Target, a YbaK/aminoacyl-tRNA synthetase-associated domain protein from Lactobacillaceae: MLEFVSVASHPEYVAPKMLSFLKSHELTDKIQVAQIDPQYADGEKLSETYGVDINQELNCLAFAGKRDGQIRYAAVVVLYGKRVNSGAVLKHAMDATKPSFANLDDVIAMTCMEFGSITPVGLPDDWQVLIDSSVKELDEVIIGGGRVDAKFKTTPQILAQLPHAKFVDQLTK

Starting minibinder, 73 residues: SIEDMSKEELLEALKEIIEKYAPGYSEEKKAEYVAILESLEPDDLKMVLGFTRKHGPERIVSQTIKMFGQLDN

Backbone model:
């Protein structure tokens, strides 16, 4: 079983930029963090190894699209194992044309997060956070901690309070 | 260069990476990843190949392919 502790009590479990974000948004007492072995960070391995409820695990996928010649970025947050519906729902939610996966090197550079642990917490202020409405039904959720050796535990309500965050119906299927 | 590669060349390069750098995968898992790759557009294949070569194929190839398999199109 993973031991989740408040970020406030163990600030060394998060990257410095992530810690700065959490402090500036008063989230250090509202988000818990656990250390993990990076080889078990994948959702099935996380559940099998640490006994995490796989139904509480979320994926966060970075998308890019264009509006009026400007690139828009969004983190799309869905239940683990669900596929993102990249059609009209995503176009409308992003207010952008032809949304596609963001360039992976650009995402790492802009977020300072590690691939495999991209997370809706700590993103650049101009990114949207689009959360599938099915996530709203959960009491607690498990997400990446921005490093492959860390997981966060929080609530859908806390995620919805992130900058530019909203619930969106039918982001999956 | 990767930008000049055809879809078939991109697929062959990625299949070779899977065989060489993921020997612990079952044949079923390898086939699953190949099916995902075959479903991708050339620009996505170029991103997978370029990212994998740059960051070390043995650690990230499966994670990158799995991510693209999460798109429902």
């Amino acid at each position: 079983m993973l031991e989740f502790v408040s970020v406030a009590s163990h600030p060394e479990y998060v990257a410095p930029k992530m810690l700065s974000f959490l402090k500036s948004h008063e989230l250090t007492d509202k988000i818990q963090v656990a250390q993990i072995d990076p080889q078990y960070a994948d959702g099935e391995k996380l559940s099998e190894t640490y006994g995490v409820d796989i139904n509480q695990e979320l994926n966060c996928l970075a998308f890019a699209g264009k509006r009026d010649g400007q690139i828009r970025y969004a983190a799309v947050v869905v239940l683990y194992g669900k596929r993102v519906n990249s059609g009209a729902v995503l176009k409308h939610a992003m207010d952008a044309t032809k949304p596609s996966f963001a360039n992976l090197d650009d995402v790492i550079a802009m977020t300072c997060m590690e691939f495999g642990s991209i997370t809706p917490v700590g993103l650049p202020d101009d990114w949207q956070v689009l959360i599938d409405s099915s996530v709203k039904e959960l009491d607690e959720v498990i997400i990446g901690g921005g490093r492959v050796d860390a997981k966060f535990k929080t609530t859908p309500q806390i995620l919805a309070q992130l900058p530019h965050a909203k619930f969106v119906d039918q982001l999956t299927k | 260069s990767i930008e000049d590669m055809s879809k078939e060349e991109l697929l062959e390069a990625l299949k070779e990476i899977i065989e060489k750098y993921a020997p612990g995968y079952s044949e079923e898992k390898k086939a699953e990843y190949v099916a995902i790759l075959e479903s991708l557009e050339p620009d996505d294949l170029k991103m997978v190949l370029g990212f994998t070569r740059k960051h070390g194929p043995e650690r990230i190839v499966s994670q990158t392919i799995k991510m693209f398999g999460q798109l429902d199109n």

The target's site includes a hydrophobic stretch formed by Leu61, Phe63, Phe101, Leu104, Ile108 and Phe115. Around it lie the acidic Asp42 and Asp105 and a loop running from Tyr80 to Ser86. The binder meets this surface with its third and fourth helices and its C-terminal tail.

All structures and binding effects here are computed, not measured. Every swap is in the binder, and each mutant is compared with the parent sequence, the best design up to that point. Swaps carry forward only when a mutant becomes the new parent.

## Mutant 1: positions 47 and 72

Met47Trp with Asp72Gln is predicted to destabilize the complex severely. In the parent, helix 3's Met47 rests on the target's Asn103 and Leu104, while the tail's Asp72 lies against the target's Arg83 and Lys173 and pairs its backbone with Val84. The mutant cannot be placed reliably, so either added bulk or lost charge could be responsible.

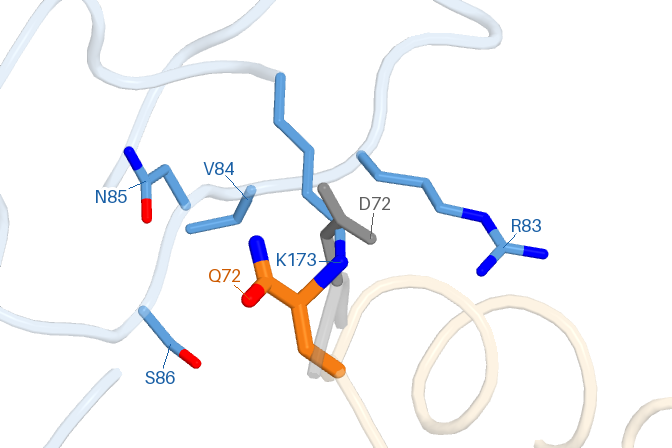
Asp72Gln near the target's Arg83, Val84 and Lys173, with the old side chain gray, the new one orange and target residues blue. Throughout, dashed lines are the polar contacts of just the one model drawn; a bond that most other predictions lack is treated as absent in the text.

## Mutant 2: positions 62, 68 and 70

Ser62Asp, Phe68Tyr and Gln70Trp, all in helix 4, are together expected to help. Trp70 keeps the glutamine's contact with the target's Leu61 and its backbone hydrogen bond to Val84, and also reaches Asn59 and Tyr80. Tyr68 sits on the target's Phe101 as before, and position 62 still has no lasting contact. The broad indole may bury more surface, though no swap is isolated. This becomes the parent sequence.

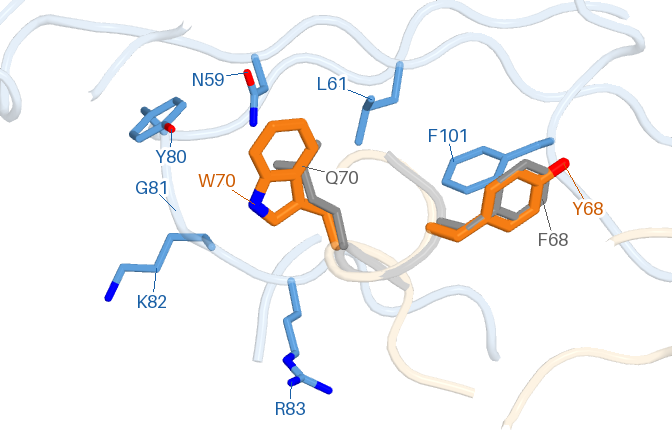
Gln70Trp and Phe68Tyr with the target's Asn59, Leu61, Tyr80 and Phe101.

## Mutant 3: positions 54, 60 and 72

Combining Lys54His, Ile60Trp and Asp72Leu is expected to hurt badly. The parent has salt bridges from Lys54 to the target's Asp105 and from Asp72 to its Lys173, and helix 4's Ile60 grazes its Phe115. No dependable binding mode emerges for the mutant. Giving up both ion pairs is a plausible cause, as is crowding by the tryptophan.

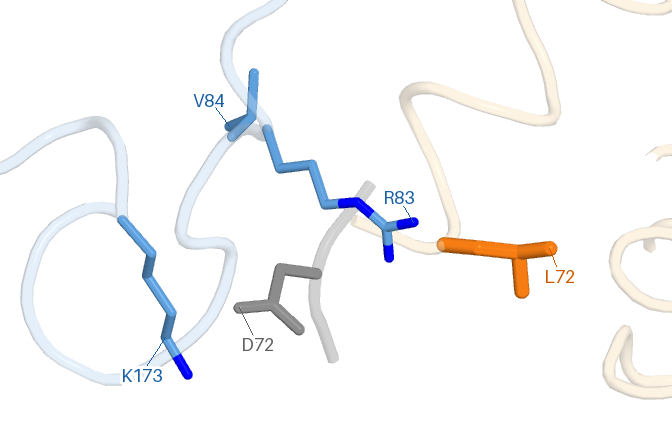
Asp72Leu laid onto the parent's pose, beside the target's Arg83, Val84 and Lys173.

## Mutant 4: position 66

Lys66Asp, in helix 4, is predicted to destabilize the complex. The lysine forms a salt bridge with the target's Asp42 and a hydrogen bond with its Tyr80. Aspartate loses both and puts a negative charge close to Asp42, probably turning attraction into repulsion. Closer packing of the binder's Ile60 on the target's Phe115 does not compensate.

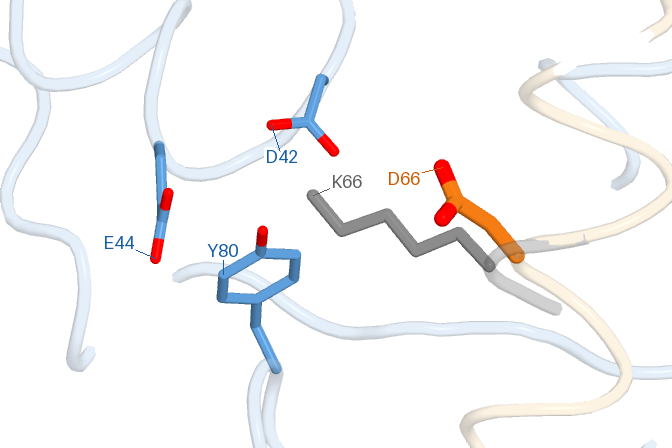
Lys66Asp facing the target's Asp42, Glu44 and Tyr80.

## Mutant 5: positions 62 and 70

Asp62Ser with Trp70Met leaves predicted stability about the same. Met70 retains the target's Asn59 and Leu61 and the backbone bond to Val84, but loses Tyr80. Neither residue at 62 engages the target steadily, and the binder's Ile60 settles on the target's Phe115. A flexible hydrophobic side chain can apparently stand in for the indole.

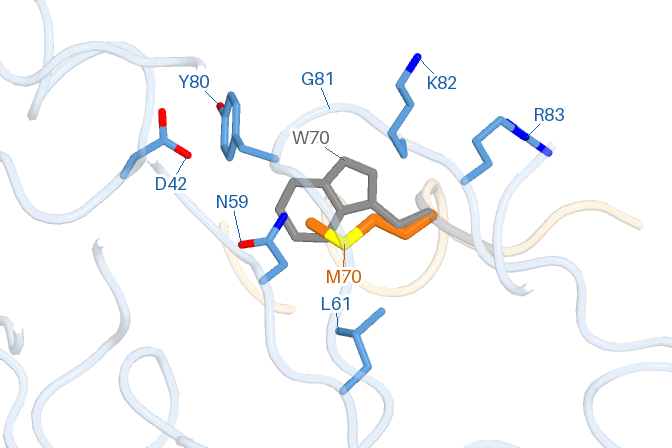
Trp70Met among the target's Asn59, Leu61 and Tyr80.

## Mutant 6: position 64

On its own, Thr64Trp is expected to hurt greatly. The small threonine in helix 4 lies against the target's Phe115, and with tryptophan there the complex has no trustworthy arrangement. Most likely the space is too tight for an indole, however hydrophobic the surroundings.

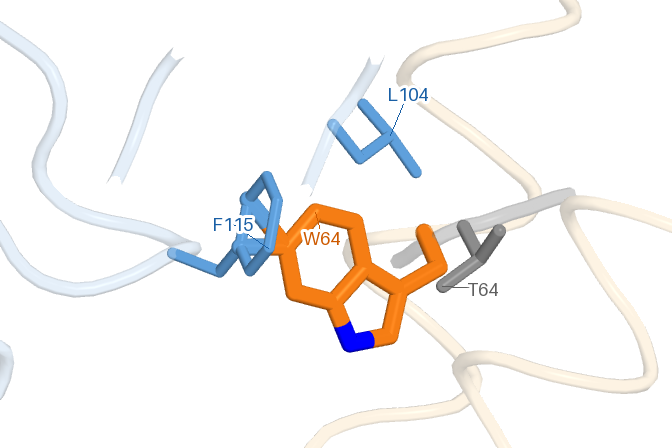
Thr64Trp next to the target's Leu104 and Phe115.

## Mutant 7: position 22

Ala22Leu is predicted to stabilize the complex substantially. This position is in a binder loop, and neither residue makes a steady contact with the target, so the interface offers no explanation. Leucine might improve the binder's internal packing, but that is conjecture. The mutant is the new parent sequence.

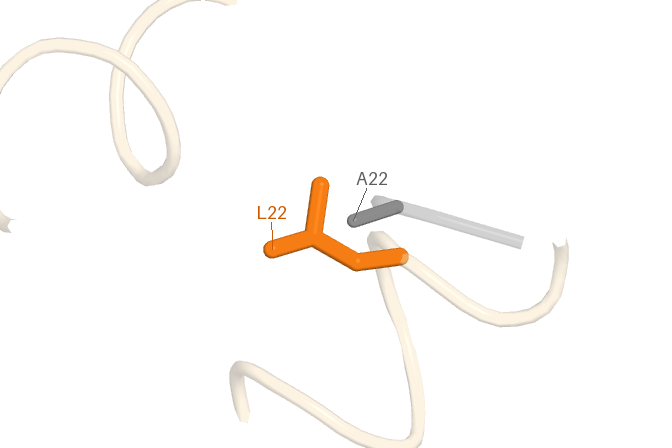
Ala22Leu, with no target residue close enough to draw.

## Mutant 8: position 51

A large destabilization is predicted for Phe51Glu. From helix 3, the phenylalanine covers the target's Leu104, Asp105, Ile108 and Phe115. Glutamate trades all that for a hydrogen bond to the target's Asn103, and the binder's Met47 and Lys54 lose their packing too, although its His55 and Gly69 pick up contacts. A carboxylate seems ill suited to a greasy patch with an acidic rim.

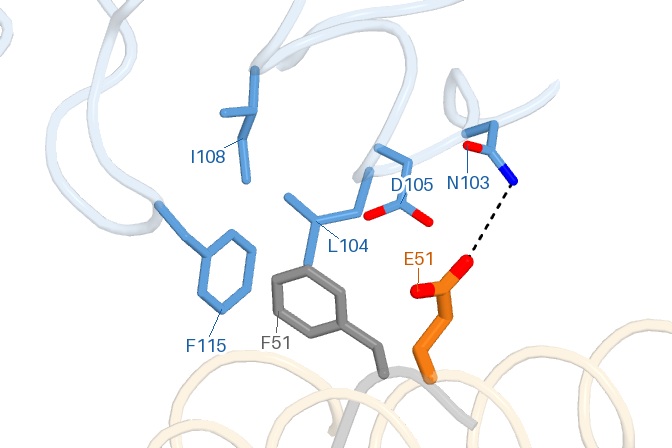
Phe51Glu with the target's Asn103, Leu104, Asp105, Ile108 and Phe115.

## Mutant 9: positions 57 and 71

Pro57Ser with Leu71Phe is expected to help. In the tail, Leu71 touches the target's Phe63 and Phe101. Phe71 keeps these and adds Val84, Ser86 and Ser100, while losing a backbone hydrogen bond to Arg83. Loop position 57 stays clear of the target, yet the binder's Tyr25 now hydrogen-bonds to the target's Lys45, and its Arg59 reaches the target's Val148 and Phe115 backbone. Fuller packing or a subtle repositioning could explain the gain. Both swaps enter the parent sequence.

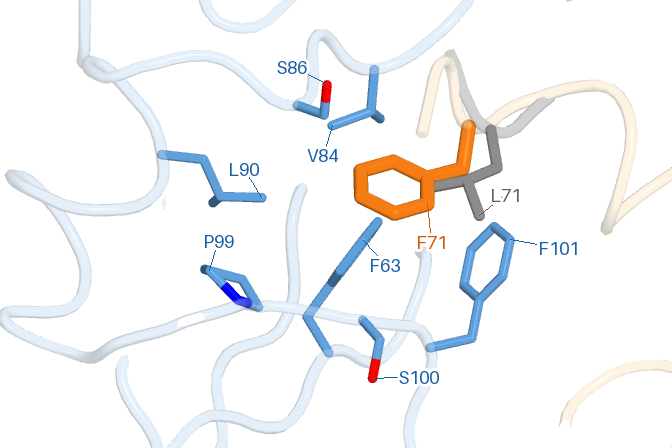
Leu71Phe among the target's Phe63, Val84, Ser86, Ser100 and Phe101.

## Mutant 10: positions 51 and 71

Together, Phe51Met and Phe71Leu are predicted to destabilize the complex sharply. Met51 holds only the target's Leu104, and Leu71 returns to its earlier, narrower contacts. The binder also loses its links to the target's Lys45 and Val148. Since leucine served at 71 in earlier parents, I suspect position 51 more, but the pair does not separate them.

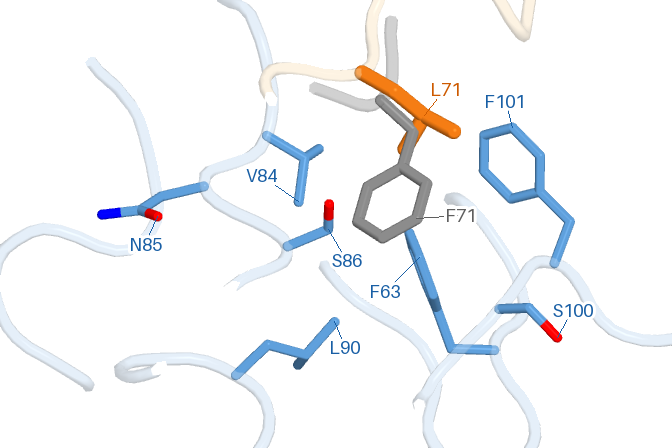
Phe71Leu beside the target's Phe63, Val84, Ser86 and Phe101.

## Mutant 11: positions 47 and 66

Met47Trp paired with Lys66Glu is expected to hurt severely. In the parent, Met47 lies on the target's Asn103 and Leu104, and Lys66 now bridges to both its Asp42 and Glu44. The mutant's placement is too uncertain to read. Charge reversal at 66 is probably unfavorable again, and Trp47 has now appeared twice in poorly defined complexes, though never alone.

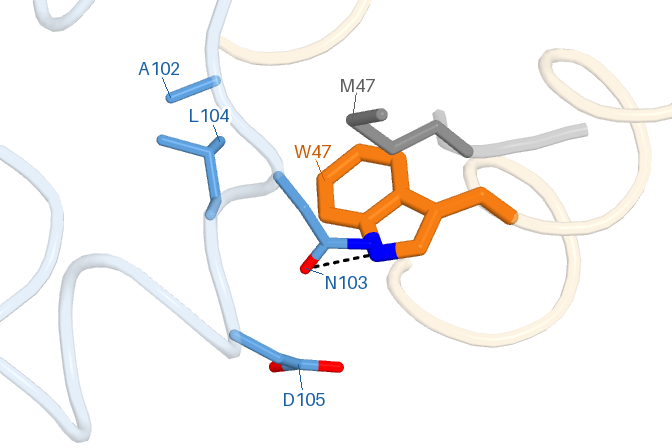
Met47Trp by the target's Asn103, Leu104 and Asp105.

## Mutant 12: positions 51 and 69

With Phe51Ile and Gly69Gln, the complex is predicted to be far less stable. Ile51 touches the target's Leu104 and Asp105 but falls short of Ile108 and Phe115. Helix 4's Gln69 makes a backbone hydrogen bond to the target's Arg83, which glycine only brushes. Links to the target's Lys45 disappear, as does the binder's Thr64 contact with Phe115. Hydrophobicity without the ring's reach seems insufficient at 51.

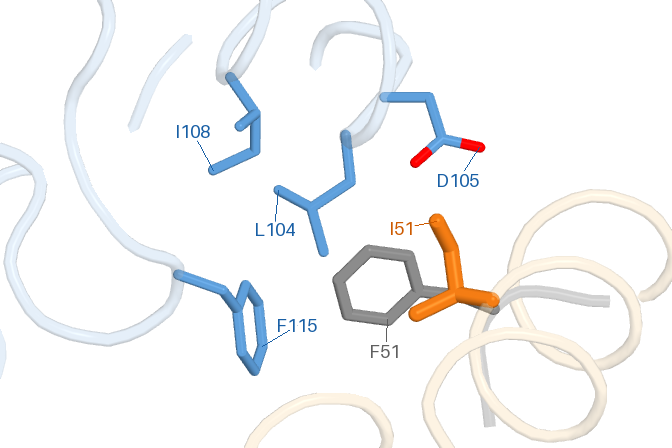
Phe51Ile with the target's Leu104, Asp105, Ile108 and Phe115.

## Mutant 13: position 54

Lys54Arg is expected to make little difference. Arginine keeps the salt bridge from helix 3 to the target's Asp105, suggesting that either long, positive side chain will do.

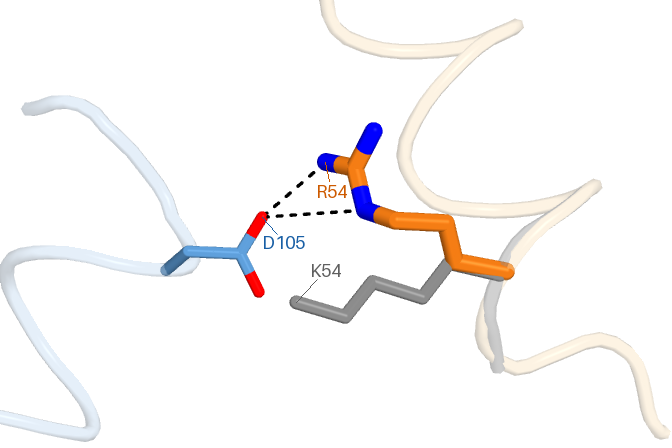
Lys54Arg opposite the target's Asp105.

## Mutant 14: positions 58, 63 and 69

The helix 4 swaps Glu58Gln, Gln63Glu and Gly69Glu are jointly predicted to destabilize the complex. Gln58 loses a glancing contact with the target's Lys45. Glu63 stays on the target's Phe115 but leaves Asp42, perhaps repelled by it, while Glu69 gains a backbone bond to Arg83. The binder's Tyr25 and Asp62 also let go of the target's Lys45, and its Arg59 of Val148. No single swap can be blamed.

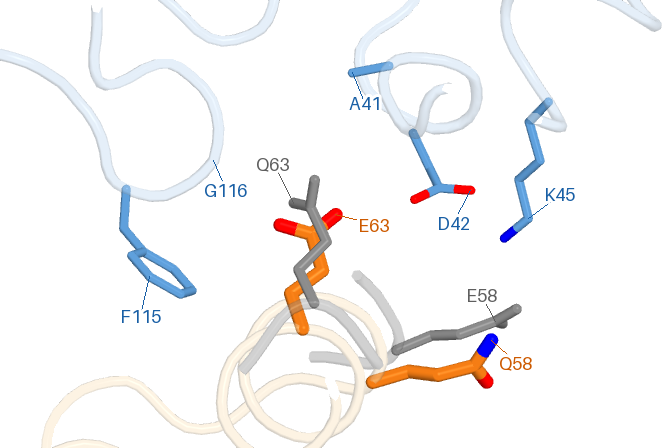
Gln63Glu and Glu58Gln near the target's Asp42, Lys45 and Phe115.

## Mutant 15: positions 62, 67 and 71

Asp62Asn, Met67Val and Phe71Asn in combination are expected to hurt. Asn62 escapes a like-charge approach to the target's Asp42 but forfeits a salt bridge to its Lys45, which the binder's Glu58 takes up. In helix 4, the shorter Val67 keeps the target's Leu61 and Phe101 but loses Leu104 and Phe115. Asn71 hydrogen-bonds to the target's Ser86 and gives up Val84 and Ser100. Reduced hydrophobic burial is the likeliest cost.

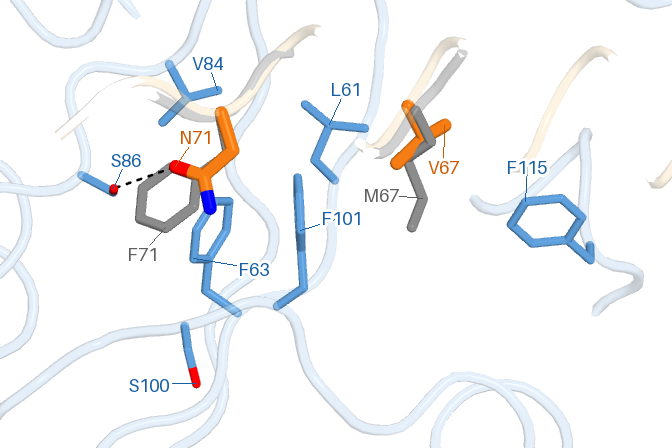
Phe71Asn and Met67Val with the target's Leu61, Phe63, Ser86, Phe101 and Phe115.

## Mutant 16: positions 68 and 69

No appreciable change is predicted for Tyr68Phe with Gly69Asp. Either ring at 68 rests on the target's Phe101, so the hydroxyl looks dispensable. Asp69 adds a salt bridge and a backbone bond to the target's Arg83, but losses elsewhere, including the bridge from the binder's Asp62 to the target's Lys45, may cancel the benefit.

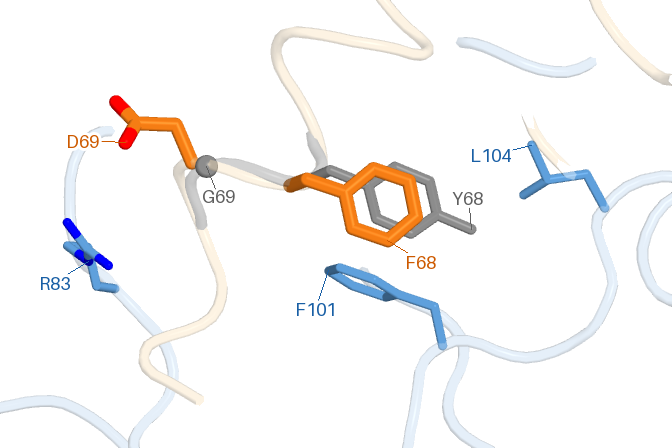
Tyr68Phe and Gly69Asp beside the target's Arg83, Phe101 and Leu104.

## Mutant 17: position 71

Phe71Ile is expected to be roughly neutral. Isoleucine retains the target's Phe63, Ser86 and Phe101, loses Val84 and Ser100, and restores the backbone bond to Arg83. This pocket apparently does not require an aromatic ring, which cautions against crediting Phe71 alone for mutant 9.

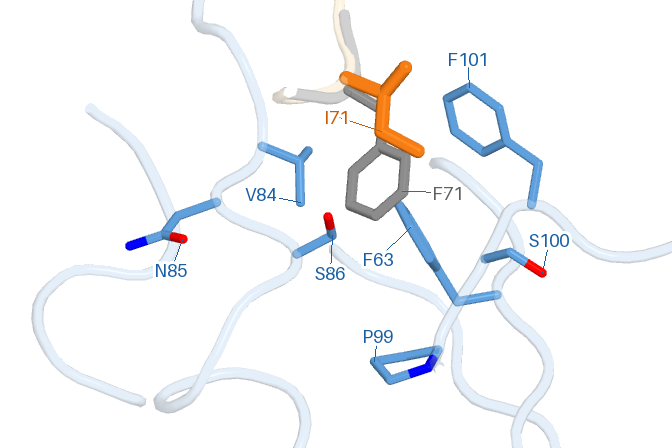
Phe71Ile among the target's Phe63, Val84, Ser86 and Phe101.

## What the target wants

The best design is mutant 9, carrying Ala22Leu, Pro57Ser, Ser62Asp, Phe68Tyr, Gln70Trp and Leu71Phe. It is predicted to form a much more stable complex than the starting binder, with a confidently modelled interface.

Final sequence: SIEDMSKEELLEALKEIIEKYLPGYSEEKKAEYVAILESLEPDDLKMVLGFTRKHGSERIVDQTIKMYGWFDN

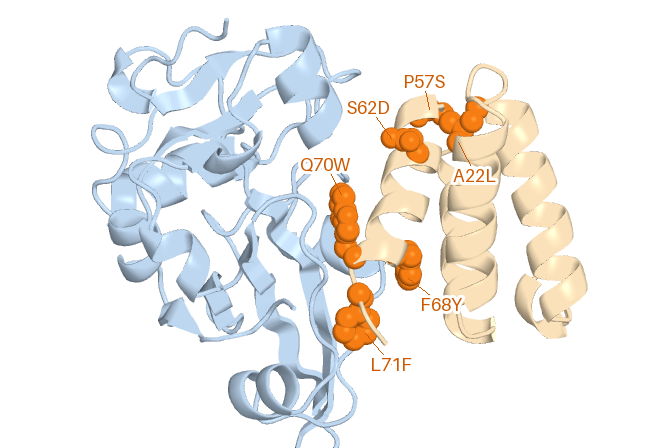
The whole final complex, with the target pale blue, the binder pale orange and side chains that differ from the start as orange spheres.

The predictions favor a well-fitted hydrophobic center. The binder's Phe51 spans the target's Leu104, Ile108 and Phe115, and every mutant replacing it fares far worse. The binder's Met47 and Met67 extend that cover, with a small residue at 64. Nearer the tail there appears to be more latitude: Phe or Tyr at 68, Trp or Met at 70, and Phe or Ile at 71.

At the rim, the predictions favor complementary charge: Lys or Arg at binder position 54 for the target's Asp105, and Lys at 66 for its Asp42 and Glu44. The binder's Asp72 suits the target's Arg83 and Lys173, though it is never changed alone, and the backbones at 70 and 72 stay paired with the target's Val84. Leu22 is also favored, for reasons the contacts do not reveal.

The clearest things to avoid are an acid at binder position 51 or 66 and tryptophan at 64. Smaller hydrophobic residues at 51 or 67 and tryptophan at 47 or 60 are also suspect, on the weaker evidence of combined swaps.